Reading a minibinder interface on a UspA domain

The binder covers a patch of an Actinomadura UspA domain-containing protein made up of one side of a helix, an exposed strand edge and the loops around them. It is a 66-residue minibinder built from strands and loops. All structures and changes in binding described here are computed, and none has been measured.

Target sequence: MSARLLLAVEDSPAALAAARYAVELARTLHAGITAVAVVPNGALVATATATATATAGTFDVPNGDGPTHPPARTVLGHIERLAHLEEVRLQTVRRSGDVARRVLDEARRVGPDLIVLGRAENSASADRAVLAPWVTRVLESAHQPVLVVPAEWRPRGSRPARGPLGRPGS

Starting binder sequence: SWEWSTPNMRIRLRRDANGDLRLVIEANGRGSPPMYLSIRLKSLDEKGRRLVIELDDGAELVWRRQ

Predicted complex (target, then binder):
Amino acid sequence: MSARLLLAVEDSPAALAAARYAVELARTLHAGITAVAVVPNGALVATATATATATAGTFDVPNGDGPTHPPARTVLGHIERLAHLEEVRLQTVRRSGDVARRVLDEARRVGPDLIVLGRAENSASADRAVLAPWVTRVLESAHQPVLVVPAEWRPRGSRPARGPLGRPGS
Amino acid sequence: SWEWSTPNMRIRLRRDANGDLRLVIEANGRGSPPMYLSIRLKSLDEKGRRLVIELDDGAELVWRRQ
């Protein structure tokens, strides 16, 4: 059994940064990732989207909005591609409802060694330092250490910090 | 020193030979080399139950104890 990160994916600018951070960290640690994507009210939209990808059967795409643009789905697509390129084991789960509750439920179910989430801001506040309520609730209730990634986070390119153990060339 | 451990991961705070505070992450026991990160202590509550550290890349690591 190997180390596992739980990545929270939700609709915010920081979610993509957190996903990139999690993949880079998992690659360095040789850890796997479980990504939990949480969408509000997504059950109806997700069902319609799944039927449009064609099961053998009578399912048709509803005439309303097509299978477009759930933001969590877009981040999941990106992390799936990035994890594949970096040879990081990835499992994804989709949930609907309260972000903090679903993230904490998955943390209990999976038992990850570390939680990674984006520093989502409270959209009801003019103060950008104020965290989204779901982030605060995860920080207050999670048993695991929680890594909070700012939306502005960028990979360091080819020169990551190498510390005293310094990774010499292969 | 401060430590978090599971069967598959150990996260520790250590001072290096120069006295600088480092975060040391070890995963998979013998499967991976340790990862060392420069950090800055941001807060520790007065009961020692919650630690917030800032990594040199701008991310924060938050622990909460029971």

In the starting model, binder strand 7 pairs with the target's strand edge through backbone hydrogen bonds, binder E60 to target V148 and binder V62 to target V146. Binder I25, A27 and M35 lie against the helix carrying target Y21, L25, T28 and L29, while the binder's first two strands reach target D113 and P145. Every mutation is in the binder, and each mutant is compared with the parent sequence, meaning the best design so far.

1. What does L61Y, a larger aromatic side chain in strand 7, do? Result: computed binding goes down. Leucine rests against target P145 and L147. Tyrosine keeps L147 but trades P145 for target L114, and binder D57 gains a hydrogen bond to target W153. This nonpolar spot may suit a compact, branched side chain better than a flat ring with a hydroxyl.

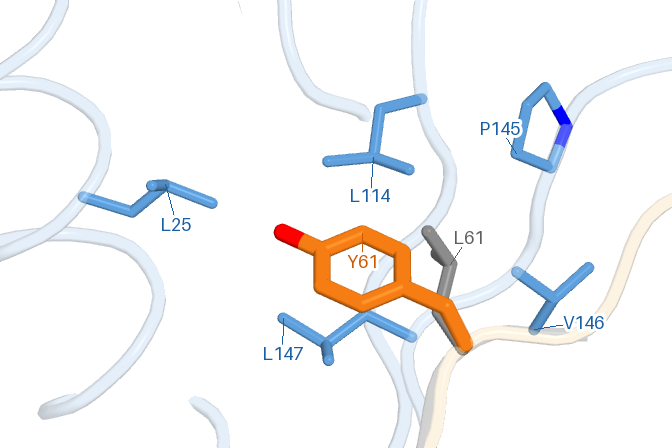
L61Y beside target L114, P145 and L147, with the old side chain in gray, the new one in orange and target residues in blue. These views use one predicted model apiece and draw its polar contacts as dashes; the text follows the consensus of the predictions, so the two can differ.

2. How does A59E, which adds length and charge in strand 7, fare? Result: the mutant is predicted to bind worse. Alanine sits against target Y21. Glutamate keeps that contact and hydrogen bonds to target W153, but the binder moves: its D57 loses both its hydrogen bond and its packing with target Y21, and its L61 leaves target P145. The new bond apparently does not repay what is disturbed.

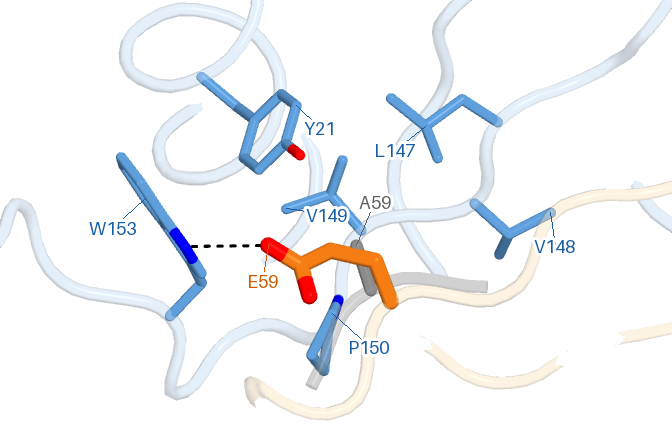
A59E with target Y21, P150 and W153.

3. What follows from I11P in strand 2? Result: predicted binding falls. Isoleucine touches target P145, whereas proline holds no lasting contact. Binder L61 also loses P145, although binder M9 reaches target L29. Proline lacks a backbone NH and fits poorly within strands, so it probably disturbs the sheet as well as removing a nonpolar contact.

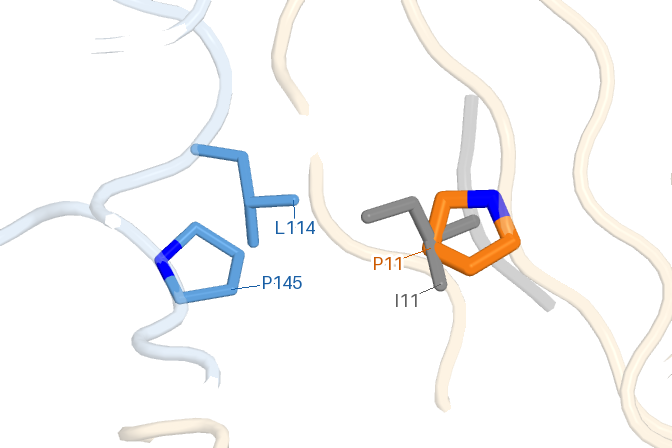
I11P with target L114 and P145.

4. Does the extra methyl group of S32T matter in this binder loop? Result: computed binding stays about the same. Serine hydrogen bonds to the backbone of target L29, while threonine only grazes target L29 and H30. That bond seems to contribute little.

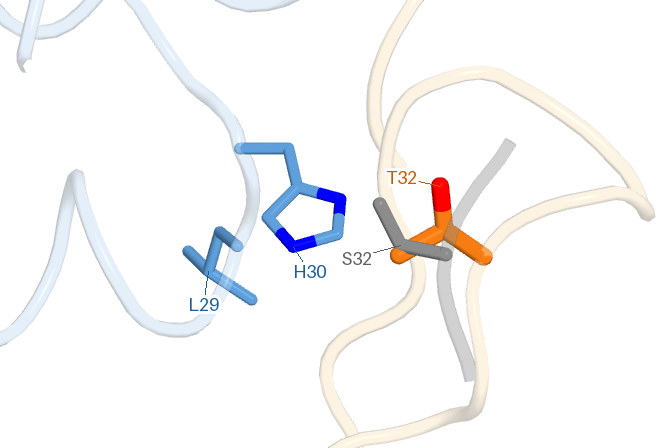
S32T with target L29 and H30.

5. What happens when L55E puts a charge in strand 6? Result: the mutant is predicted to bind far worse. Leucine only brushes target Y21 and L147. Glutamate has no stable contact, and binder D57 loses its hydrogen bond to target Y21. Such small contact changes hardly explain so large a drop. Leucine may support the binder's own fold here, where a partly buried charge would be costly.

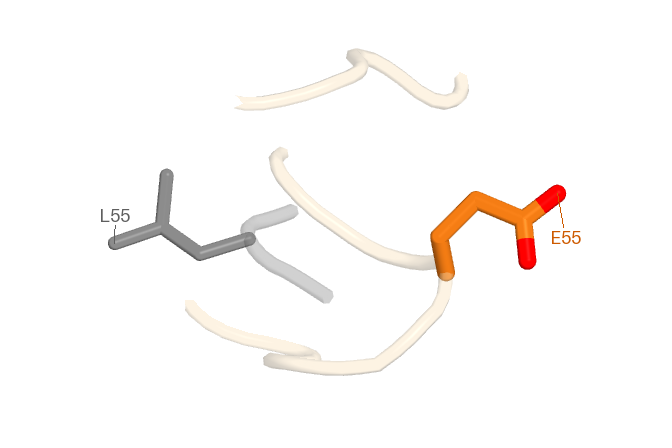
L55E with the old binder overlaid on the new pose and no target residue near enough to draw.

6. What is the effect of P34I in strand 4? Result: computed binding goes up, and this mutant becomes the parent sequence. Proline has no persistent contact, but isoleucine settles against target L25, T28 and L29. Binder S32 gains a backbone hydrogen bond with target T28, binder Y36 a hydrogen bond to target Y21, and binder D57 a salt bridge with target R156. Binder N28 gives up its contacts with target S2, A3 and L29. A branched, strand-favoring residue plausibly suits this largely nonpolar helix face, though the rearrangement around it may share the credit.

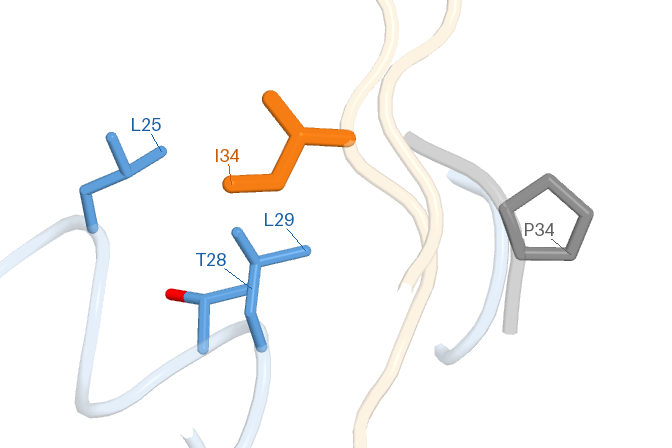
P34I with target L25, T28 and L29, the old binder overlaid on the new pose.

7. How does the loop respond to the much bulkier S32W? Result: predicted binding is essentially unchanged, so serine stays. Both residues make the same backbone hydrogen bond with target T28. With threonine also neutral earlier, the side chain here appears to matter little.

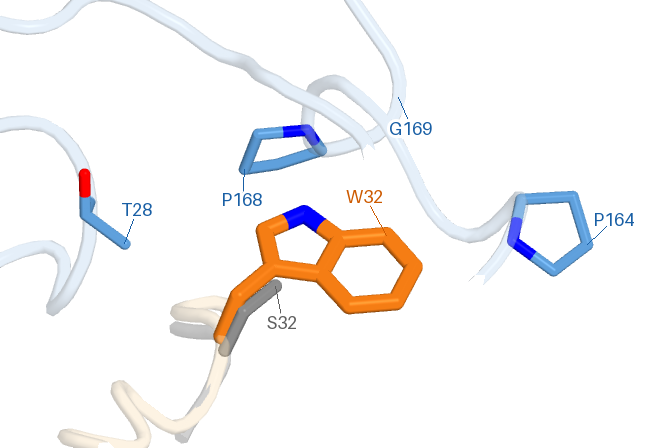
S32W with target T28, P164 and P168.

8. What does an aromatic ring do at the paired strand edge, in V62Y? Result: computed binding holds level, and valine is retained. Tyrosine preserves the contact with target L139 and the backbone bond to target V146, and also touches target V148. Binder D57 loses its salt bridge with target R156. There seems to be room for a ring, but no net reward.

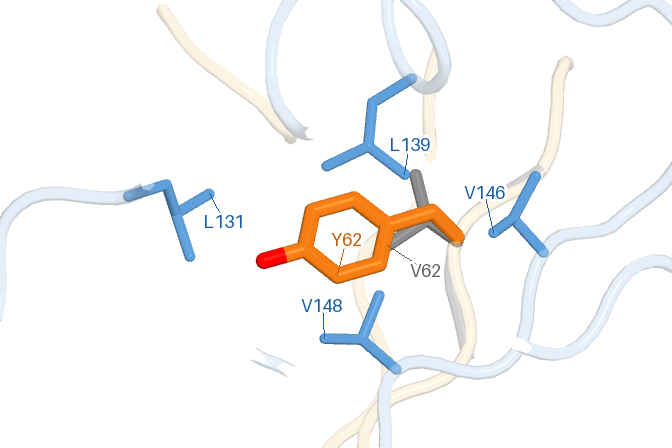
V62Y with target L139, V146 and V148.

9. Does G58N, adding a side chain at the start of strand 7, change anything? Result: the mutant is predicted to bind about as well as the parent sequence. Glycine and asparagine both just skim target P150. The salt bridge from binder D57 to target R156 disappears again, which suggests it is worth little.

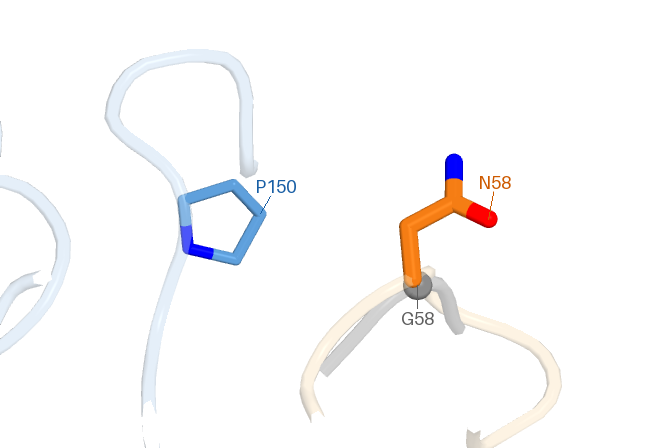
G58N with target P150.

10. What comes of removing a charge from strand 7 with E60Q? Result: there is no clear change in computed binding. Glutamine makes the same backbone hydrogen bond with target V148 as glutamate. This position seems to work through its main chain, with no need for the charge.

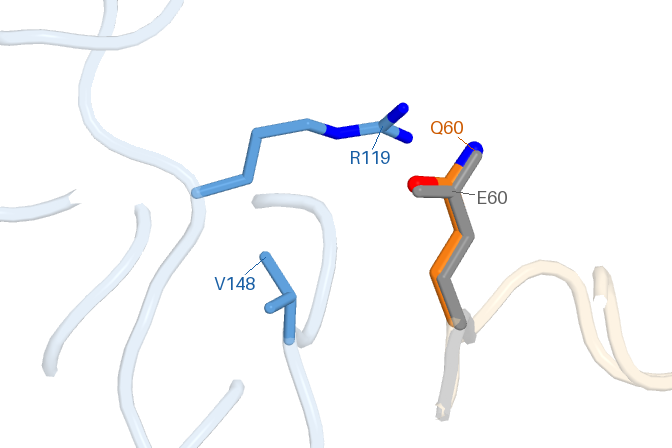
E60Q with target R119 and V148.

11. How does L37F, in the loop after strand 4, compare? Result: predicted binding remains much the same. Leucine touches target R167, while phenylalanine only brushes target Y21. Binder I34 loses target L25 and T28, and binder S32 loses its backbone bond. In exchange, binder P33 meets target L29 and H30, and binder W4 bonds to the backbone of target D113. These gains and losses may cancel.

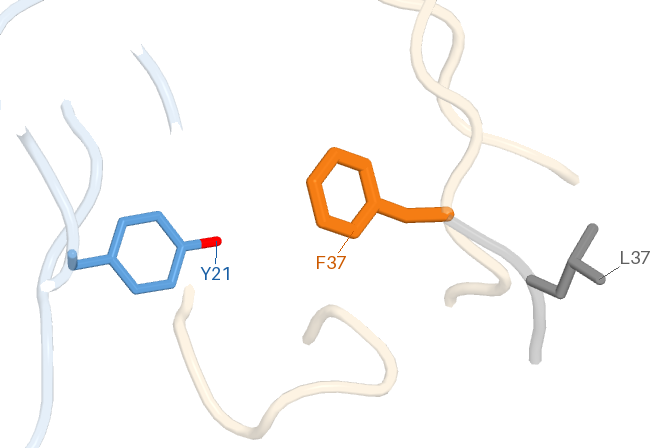
L37F with target Y21, the old binder overlaid on the new pose.

12. What does N8D do in the loop facing the target's N terminus? Result: computed binding is about even with the parent sequence. Aspartate keeps asparagine's contacts with target M1, S2 and A3, but brings a negative charge close to target D113. The salt bridge from binder D57 to target R156 is lost too. Any repulsion appears mild, perhaps because water can screen it.

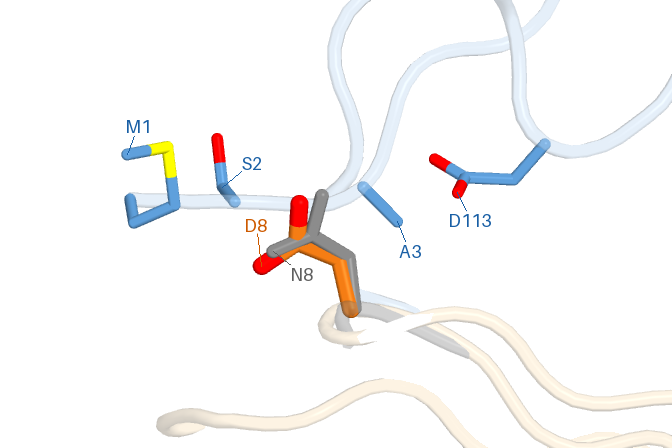
N8D with target M1, S2, A3 and D113.

13. How does strand 6 take an aromatic residue, in L55Y? Result: computed binding goes down. Tyrosine presses against target Y21 and L147, which leucine only skims, and binder N28 regains its earlier contacts. However, binder I34 leaves target L25, and the hydrogen bonds from binder S32 to target T28 and binder Y36 to target Y21 are lost. Since glutamate also fares poorly, leucine's size and nonpolar character may both help seat the binder against the helix.

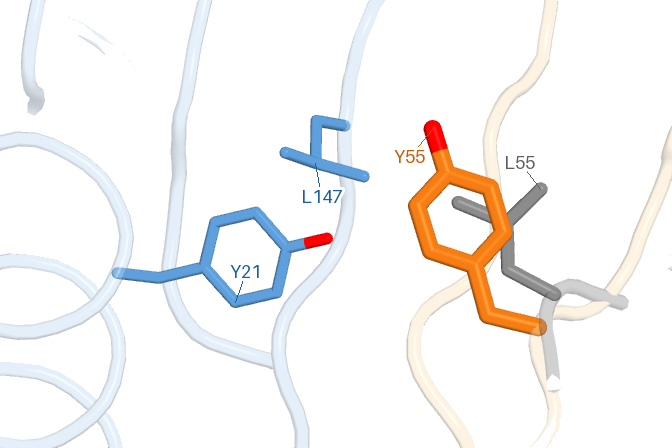
L55Y with target Y21 and L147.

14. What about M9L, a swap between nonpolar residues in strand 2? Result: the mutant is predicted to bind better and becomes the parent sequence, carrying P34I with it. Methionine touches target D113, and leucine adds target A3. Farther away, binder Q66 gains contact with target S141 and hydrogen bonds to the backbone of target E140 and A142. Binder R64 loses its bond to target E140, and binder D57 its salt bridge. The branched, less flexible leucine may fit more snugly, though the distant changes could also contribute.

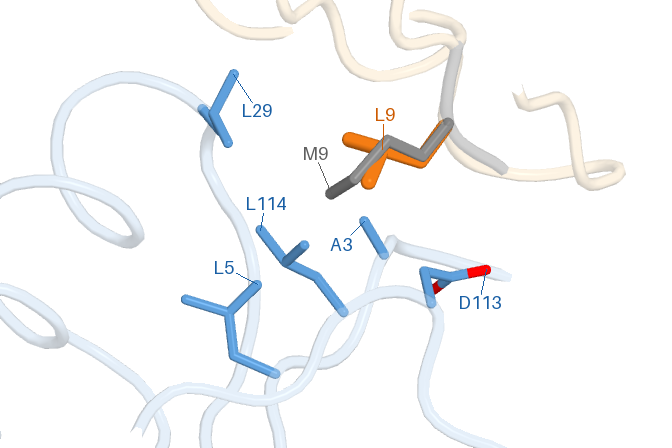
M9L with target A3, L29, D113 and L114.

15. What does the same swap do in strand 4, as M35L? Result: predicted binding hardly moves, so methionine stays. Although M35 lies on the target helix in the starting design, neither residue has a lasting target contact in this background. Binder I34 now occupies that surface, which probably explains the indifference.

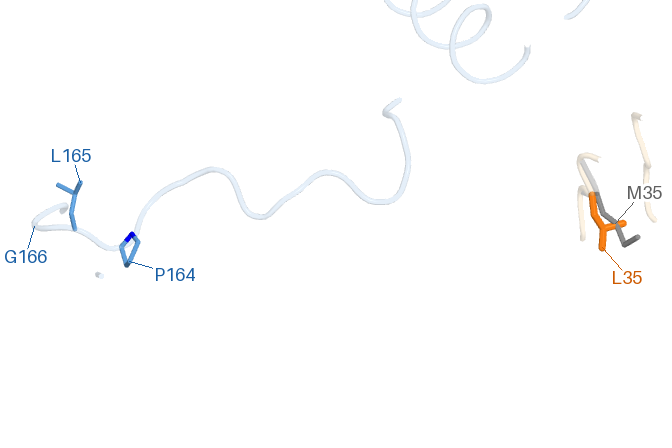
M35L with target P164, L165 and G166.

16. How does L61Y fare with P34I and M9L in place? Result: the mutant is predicted to bind worse. This time tyrosine touches both target P145 and L147, just as leucine does, so the contacts do not explain the decline. Losing P145 cannot be the general reason tyrosine fails here. Its shape or its hydroxyl is a more plausible cause in both backgrounds.

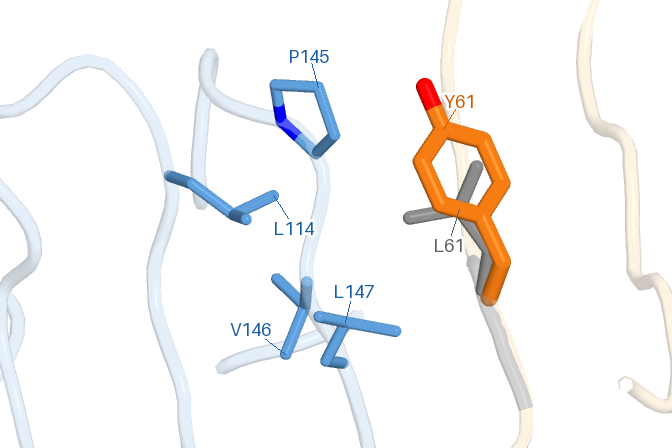
L61Y with target L114, P145 and L147.

17. What happens when V62K places a positive charge on the paired strand? Result: computed binding goes down sharply. Lysine keeps the contact with target L139 and the backbone bond to target V146, but the binder repositions. Its I34 loses target L25 and T28 and its S32 loses the backbone bond, while its P33 and M35 pick up contacts around the helix. Because tyrosine is tolerated, the likely problem is charge beside nonpolar target residues rather than size.

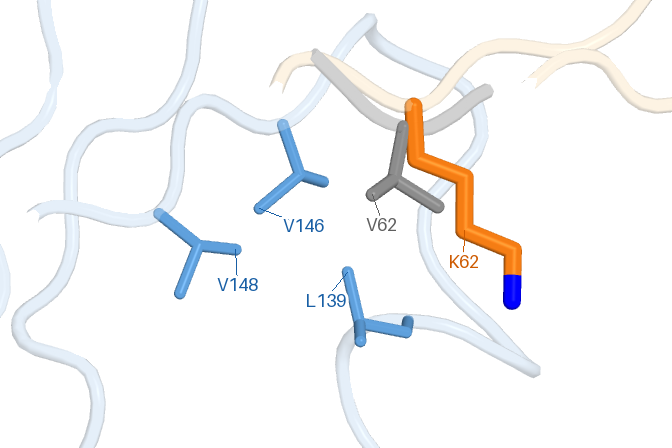
V62K with target L139, V146 and V148.

The best design overall carries P34I and M9L. It is predicted to bind better than the starting design, and its modelled interface is a confident one.

Final binder sequence: SWEWSTPNLRIRLRRDANGDLRLVIEANGRGSPIMYLSIRLKSLDEKGRRLVIELDDGAELVWRRQ

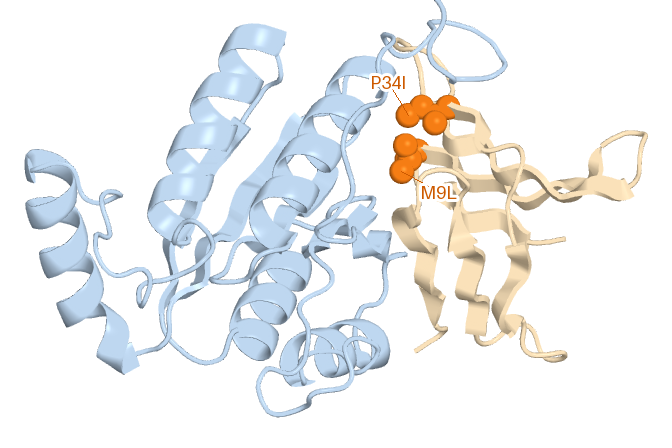
The final complex, with the target in pale blue, the binder in pale orange and the side chains that differ from the start as orange spheres.

The predictions favor a binder that pairs its backbone with target V146 and V148 and surrounds that pairing with well-fitted nonpolar side chains. On the binder, that means leucine at 61 against target P145 and L147, isoleucine at 11 against target P145, and an uncharged residue such as valine or tyrosine at 62 beside target L139. They also favor branched nonpolar residues at binder 34, facing target L25, T28 and L29, and at binder 9, next to target A3 and D113. Around target Y21, the favored arrangement is a small alanine at binder 59, leucine at 55, and hydrogen bonds from binder Y36 and D57.

Binder positions 8, 32, 35, 37, 58 and 60 accept the mutations tried with little predicted effect. The changes to avoid, by these computations, are above all glutamate at binder 55 and lysine at 62, followed by glutamate at 59, tyrosine at 55 or 61, and proline at 11. A new contact is not enough to raise predicted binding when it displaces others.